Target, an HPt domain-containing protein from Chloroflexota (possibly just one domain of it): MTQSYADKDSTTLPIWDRAAALRRLDGDEALLSELMDMLLNQIEEGIAHFAEAIERGDARGVEQTAHSLKGASASLGAERFRQCAFHLEQIGRSGDLSDAANALAKLREEAHLLRQAFRS

Starting binder, a nanobody (VHH): QVQLVESGGGLVQAGGSLRLSCAASGFTGRILTMAWYRQAPGKEREWVAAILARRGLARYADSVKGRFTISRDNAKNTVYLQMNSLKPEDTAVYYCNVIEWDDDGALERYWGQGTQVTVSA

Numbering runs sequentially along each chain, with no antibody scheme. The site is mostly helical. It combines hydrophobic target residues (L25, L31, L35, M38), acidic ones (E34 and D37, plus D26 and D28 in a loop), and a patch around Q42, H67, S68, G71 and A72. All structures and changes in binding here are computed, not measured.

Every substitution is in the binder. Each step is compared with the baseline, the best design up to that point.

## Step 1: T33I

T33, in CDR1, rests against target L31. Modeling suggests that the binder loses affinity upon T33I. The variant has no reliable docked position, so its contacts are unknown. Isoleucine looks a natural partner for leucine, but this spot may need a polar group.

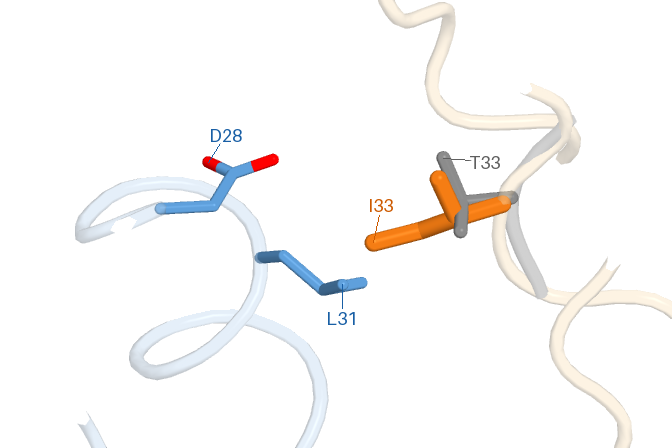
T33I overlaid on the earlier design's pose near target D28 and L31, with the old side chain gray, the new one orange and target residues blue. These views use one predicted model apiece and draw its polar contacts as dashes; the description keeps to bonds found in a majority of the models.

## Step 2: R55V

R55, in CDR2, only grazes target E34. With R55V introduced, predicted affinity falls. The model cannot place this variant with confidence. Even without close contact, a positive charge may help beside an acidic surface.

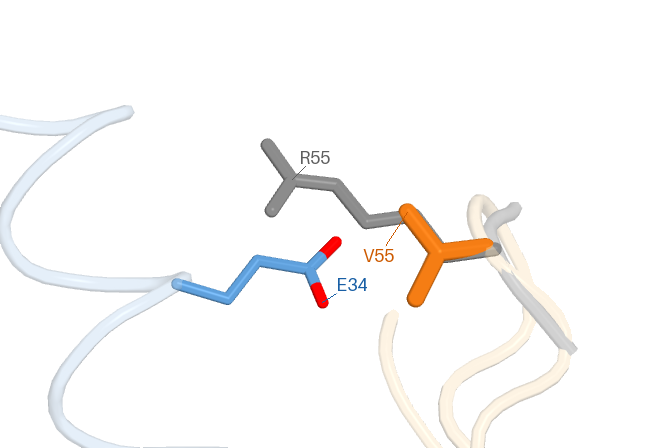
R55V overlaid on the earlier design's pose, with target E34.

## Step 3: R55Y

The same arginine, at the fringe of target E34, becomes tyrosine. With R55Y, the binder is predicted to hold the target less firmly. Its placement is again uncertain. Neither a small nor a large neutral residue replaces arginine, which points toward charge as the useful feature.

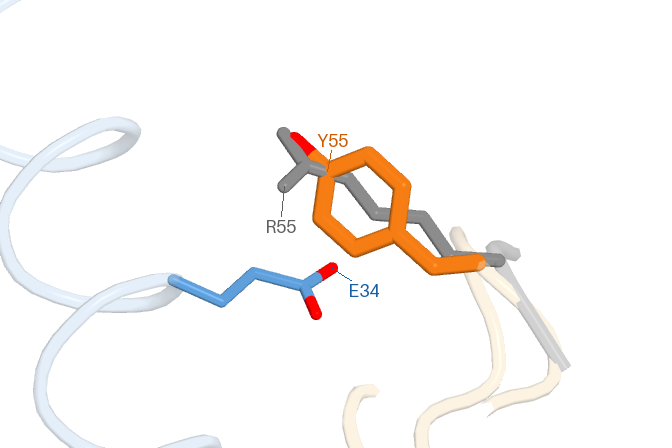
R55Y overlaid on the earlier design's pose, with target E34.

## Step 4: T33Q and I99Y

T33 lies against target L31, while I99 in CDR3 just brushes target L25 and L31. Modeling suggests a large gain in affinity with T33Q and I99Y, and both enter the baseline.

Q33 keeps the L31 contact and hydrogen-bonds to target D28. Y99 settles against both leucines and hydrogen-bonds to the backbone of target R24. Each seems to add useful reach and a polar tip, though their shares cannot be separated.

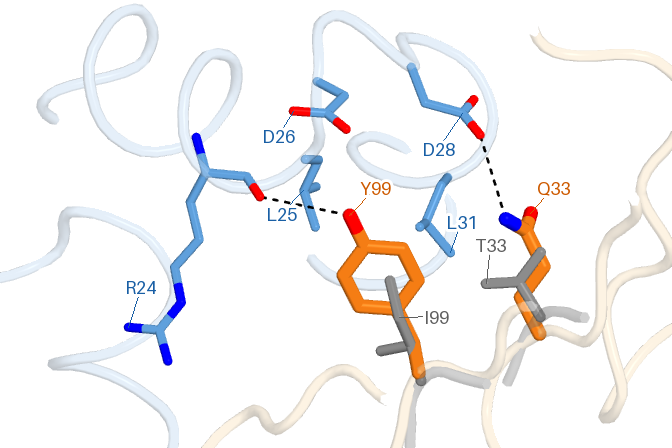
I99Y and T33Q with target R24, L25, D26, D28 and L31.

## Step 5: L107Y and R109M

In CDR3, L107 contacts target R24 and L35 and makes backbone hydrogen bonds with R24 and S75. R109 forms a salt bridge with target D26. With L107Y and R109M introduced, predicted affinity falls sharply.

Y107 lies against target S75 and L76 instead, without those hydrogen bonds, and M109 finds no lasting partner. The ring may not fit leucine's place, but either substitution could contribute.

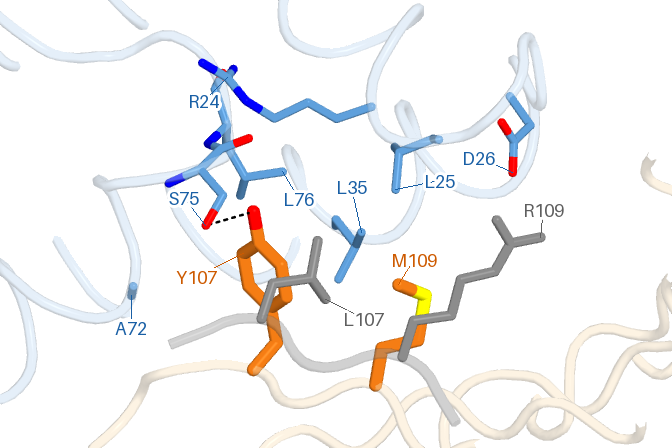
L107Y and R109M with target R24, L25, D26, L35, A72, S75 and L76.

## Step 6: L32Y and L107I

L32, in CDR1, touches target L35 and M38, and L107 meets L35 and R24. With L32Y and L107I, the binder is predicted to hold the target far less firmly.

Y32 keeps the same partners. I107 leaves target L35 for S75 and L76, and binder R54 loses its salt bridge to target E34. Isoleucine's earlier branch point or tyrosine's bulk may disturb the fit.

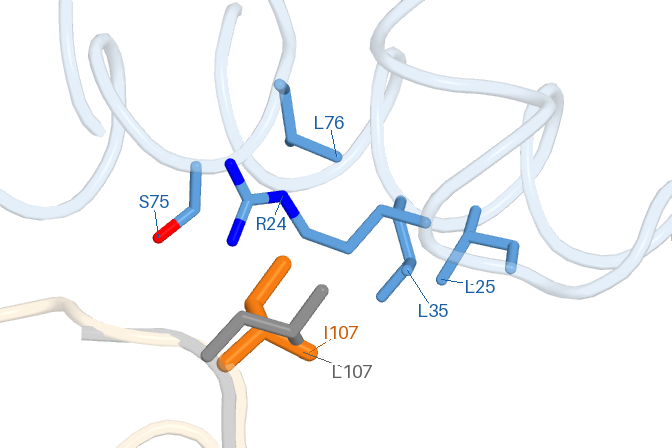
L107I with target R24, L25, L35, S75 and L76.

## Step 7: L32V and G105N

L32 sits against target L35 and M38, while G105 in CDR3 pairs backbone to backbone with target A72. Modeling suggests that the binder gains affinity upon L32V and G105N, so both are carried forward.

V32 preserves leucine's contacts. N105 keeps the backbone bond and adds a hydrogen bond to target S68. That is a plausible source of the gain, although neither substitution is tested alone.

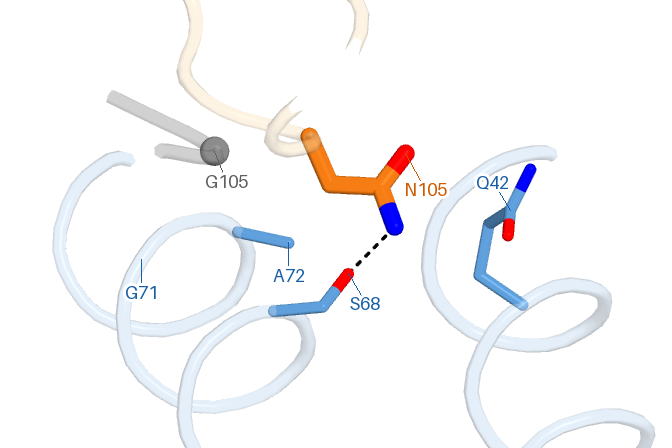
G105N with target Q42, S68, G71 and A72.

## Step 8: L52S, R55K, R59N and R109A

In CDR2, L52 contacts target L31 and E34, R55 skims E34, and R59 touches A30 and forms a salt bridge with D28. R109 pairs with target D26. With all four substitutions introduced, predicted affinity drops steeply.

No dependable complex emerges. Removing hydrophobic and charged contacts together probably costs too much, but no single substitution can be blamed.

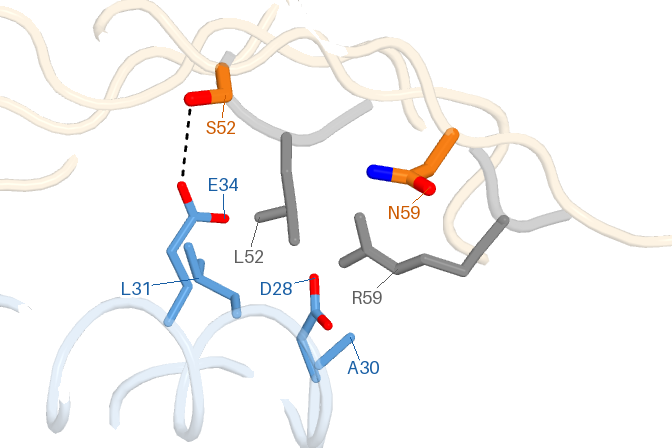
L52S and R59N with target D28, A30, L31 and E34.

## Step 9: R30P, L57T, W101F and A106V

R30 in CDR1 touches target M38, and L57 in CDR2 grazes target A30. In CDR3, W101 spans target L35, M38, L39, A72 and L76, while A106 has no consistent partner. With these four substitutions, the binder is predicted to hold the target more firmly, and all join the baseline.

P30 and T57 make no lasting contact, F101 keeps just target L35 and M38, and V106 reaches target G71. Binder R55 gains a salt bridge to target D37, and binder D104 a hydrogen bond to target H67. The smaller ring might let the loops settle better, and valine can cover the surface a glycine leaves open, but the credit is shared.

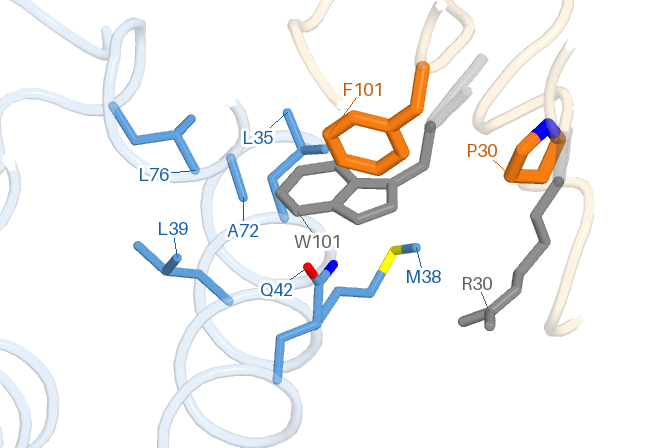
W101F and R30P with target L35, M38, L39, Q42, A72 and L76.

## Step 10: L107N

L107 rests against target L35. Modeling suggests a large loss of affinity upon L107N alone.

N107 only brushes target R24 and S75. Binder D104 and N105 also lose hydrogen bonds to target H67, Q42 and the S68 backbone. Leucine probably anchors this stretch of CDR3 in a way a polar amide cannot.

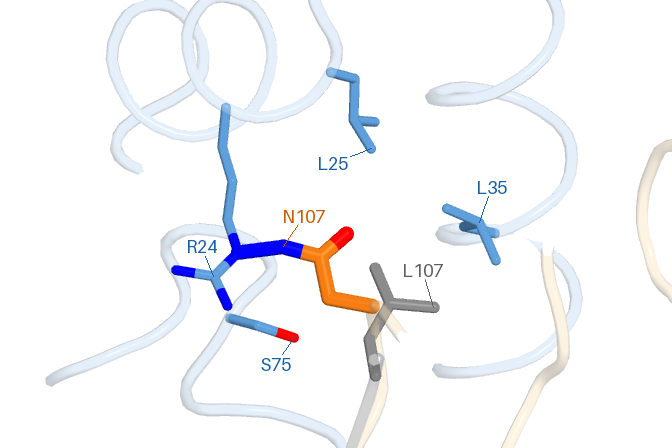
L107N with target R24, L25, L35 and S75.

## Step 11: R109N

R109 forms a salt bridge with target D26. With R109N introduced, predicted affinity holds about steady, and the baseline keeps arginine.

N109 has no regular partner, so the bridge appears dispensable, perhaps because water competes for it. In hindsight, this makes L107Y the likelier cause of the loss in step 5.

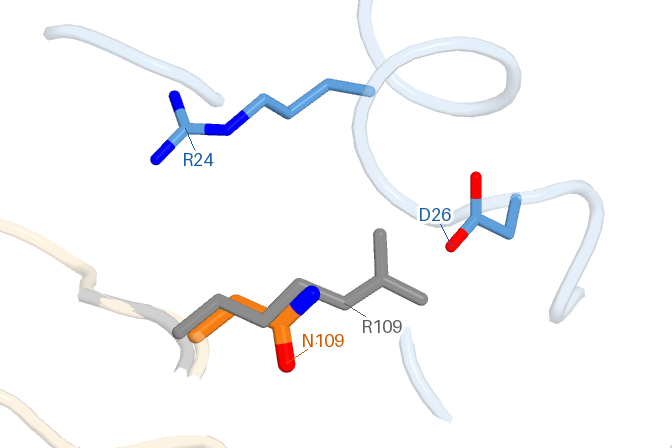
R109N with target R24 and D26.

## Step 12: V32I and Y99L

V32 contacts target L35 and M38, and Y99 covers target L25 and L31. With V32I and Y99L, the binder is predicted to hold the target less firmly.

I32 keeps its partners, but L99 reaches only L31, and binder R109 loses its salt bridge. Reduced coverage at 99 is a reasonable explanation, though V32I may contribute.

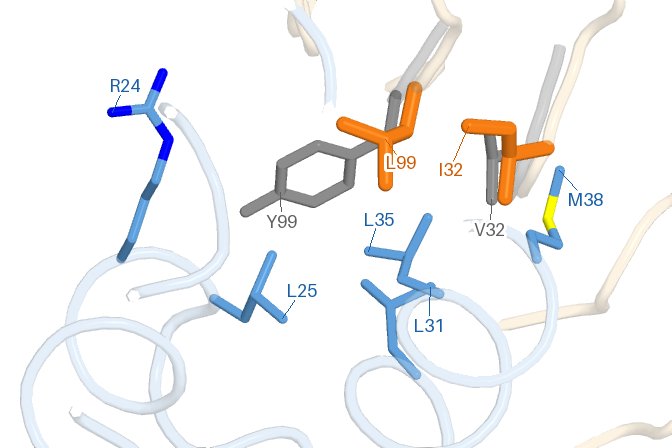
V32I and Y99L with target R24, L25, L31, L35 and M38.

## Step 13: R54K and L107A

R54, in CDR2, forms a salt bridge with target E34, and L107 lies against target L35. Modeling suggests that the binder loses much affinity upon R54K and L107A.

K54 hardly reaches E34 despite its charge, and A107 merely skims target S75. Both side chains may be too short for the original contacts.

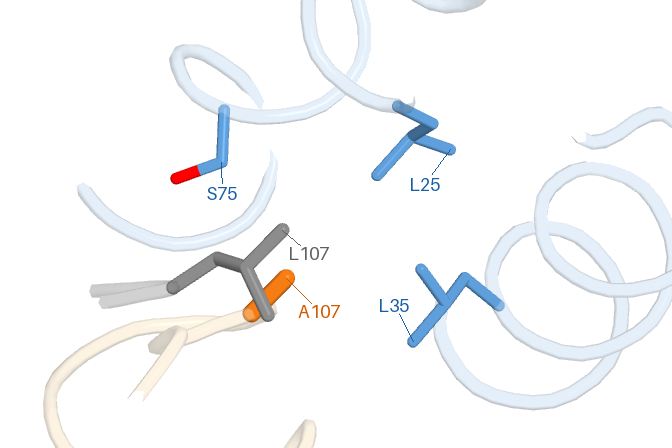
L107A with target L25, L35 and S75.

## Step 14: L107F

Here L107, the partner of target L35, becomes aromatic. With L107F introduced, predicted affinity falls a long way.

F107 still touches L35 and adds target L76, but binder F101 loses L35 and binder D104 loses its bond to target H67. The ring probably crowds its neighbors. Given the other replacements at 107, leucine's shape seems to matter along with its hydrophobicity.

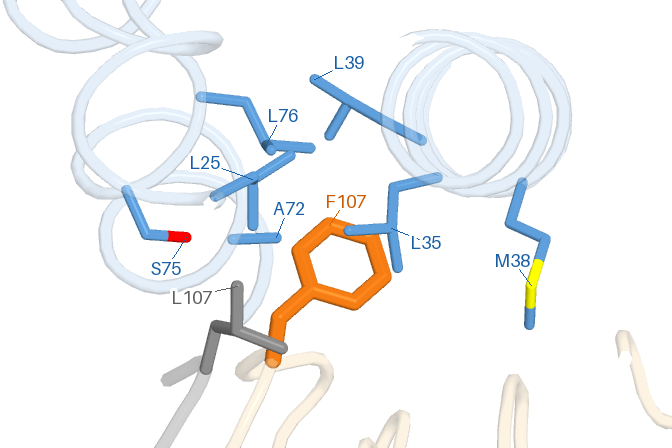
L107F with target L25, L35, M38, L39, A72, S75 and L76.

## Step 15: Y99I and D104I

Y99 covers target L25 and L31, and D104 in CDR3 hydrogen-bonds to target H67. With Y99I and D104I, the binder is predicted to hold the target much less firmly.

I99, the starting residue, only grazes L31, and I104 makes no consistent contact. Lost packing and the lost hydrogen bond may both count.

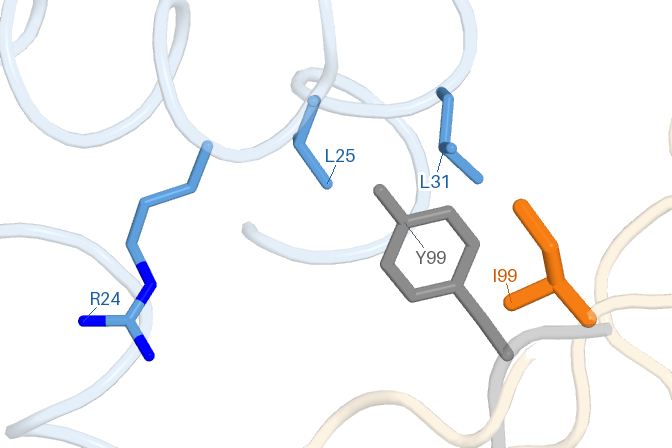
Y99I with target R24, L25 and L31.

## Step 16: L52Q, R55Q, D104Q and V106L

L52 touches target L31 and E34, and R55 forms salt bridges with E34 and D37. D104 bonds to target H67, and V106 lies against target G71. Modeling suggests that the binder loses affinity with these four substitutions.

Q104 and L106 preserve their contacts. Q52 hydrogen-bonds to E34 but leaves L31, and Q55 disengages. The CDR2 pair is therefore the likelier cause, consistent with the other neutral residues tried at 55.

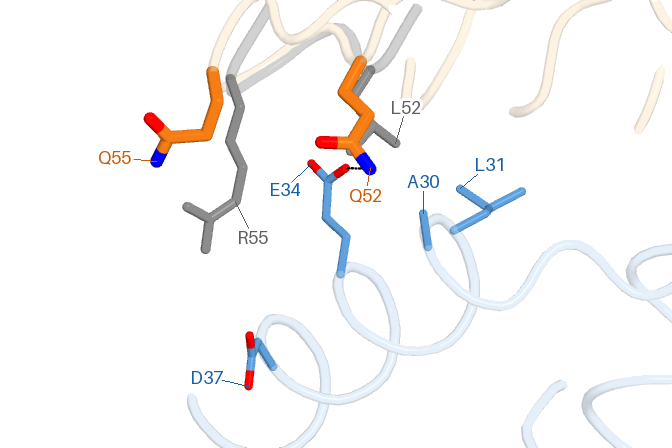
L52Q and R55Q with target A30, L31, E34 and D37.

## Step 17: Y99E and R109G

Y99 lies over target L25 and L31, and R109 pairs with target D26. With Y99E and R109G introduced, predicted affinity falls.

E99 gains a salt bridge to target R24 but abandons both leucines, and G109 scarcely touches R24. Since R109N makes little difference, the lost tyrosine packing is the likelier cost, though glycine could also loosen the loop.

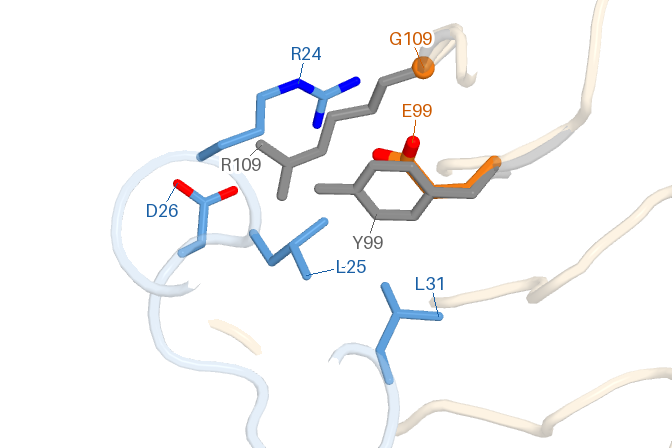
Y99E and R109G with target R24, L25, D26 and L31.

## Step 18: E100S

E100, in CDR3, has no sustained contact with the target. With E100S, the binder is predicted to hold the target more firmly, and serine is kept.

S100 has no partner either. Binder D104 now also nestles against target H67, while binder F101 loses target L35. These contacts do not clearly explain the gain, but removing a negative charge may help against an acidic site.

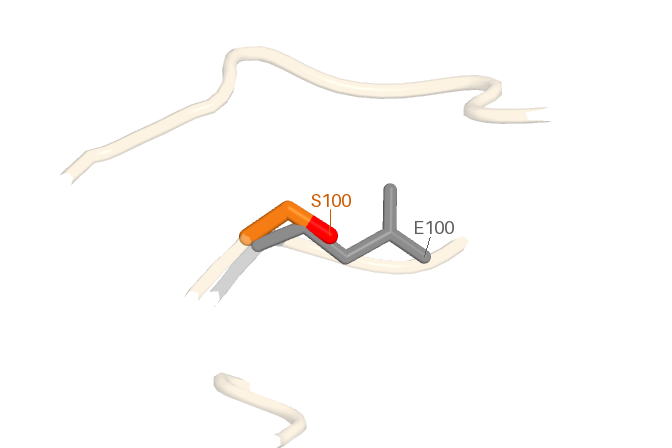
E100S, with no target residue close enough to be drawn.

## The resulting design

The best design overall carries R30P, L32V, T33Q, L57T, I99Y, E100S, W101F, G105N and A106V. Its modeled interface is confident, and it is predicted to bind far better than the start.

Final sequence: QVQLVESGGGLVQAGGSLRLSCAASGFTGPIVQMAWYRQAPGKEREWVAAILARRGTARYADSVKGRFTISRDNAKNTVYLQMNSLKPEDTAVYYCNVYSFDDDNVLERYWGQGTQVTVSA

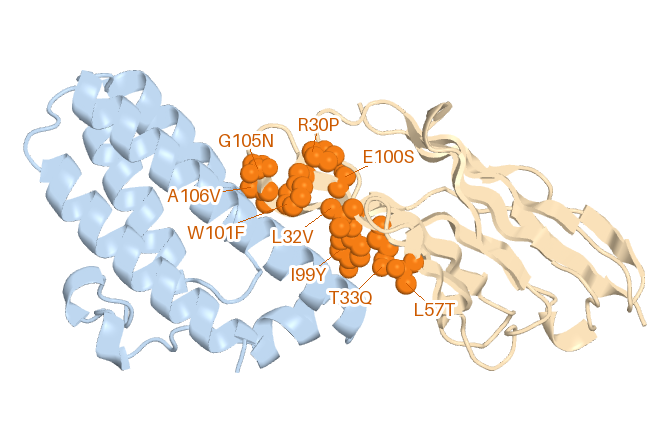
The final complex, with the target pale blue, the binder pale orange and side chains that differ from the start as orange spheres.

## What this target wants

The predictions favor well-fitted hydrophobic side chains on the target's leucines and M38. The clearest case is binder L107 against target L35, where every variant with a replacement fares far worse. Binder Y99 covers target L25 and L31, with V32, L52 and F101 completing the packing.

Around that core, they favor binder arginines at 54, 55 and 59 facing target E34, D37 and D28, with the best evidence for R55. The favored polar partners are binder Q33 for target D28, D104 for H67, and N105 for Q42 and S68, with binder V106 over target G71. Most of this support comes from combined substitutions. The salt bridge from binder R109 looks optional.

The predictions argue against changing size, branching or polarity at 107, giving up the ring at 99, neutralizing 55, placing isoleucine at 33, or keeping glutamate at 100.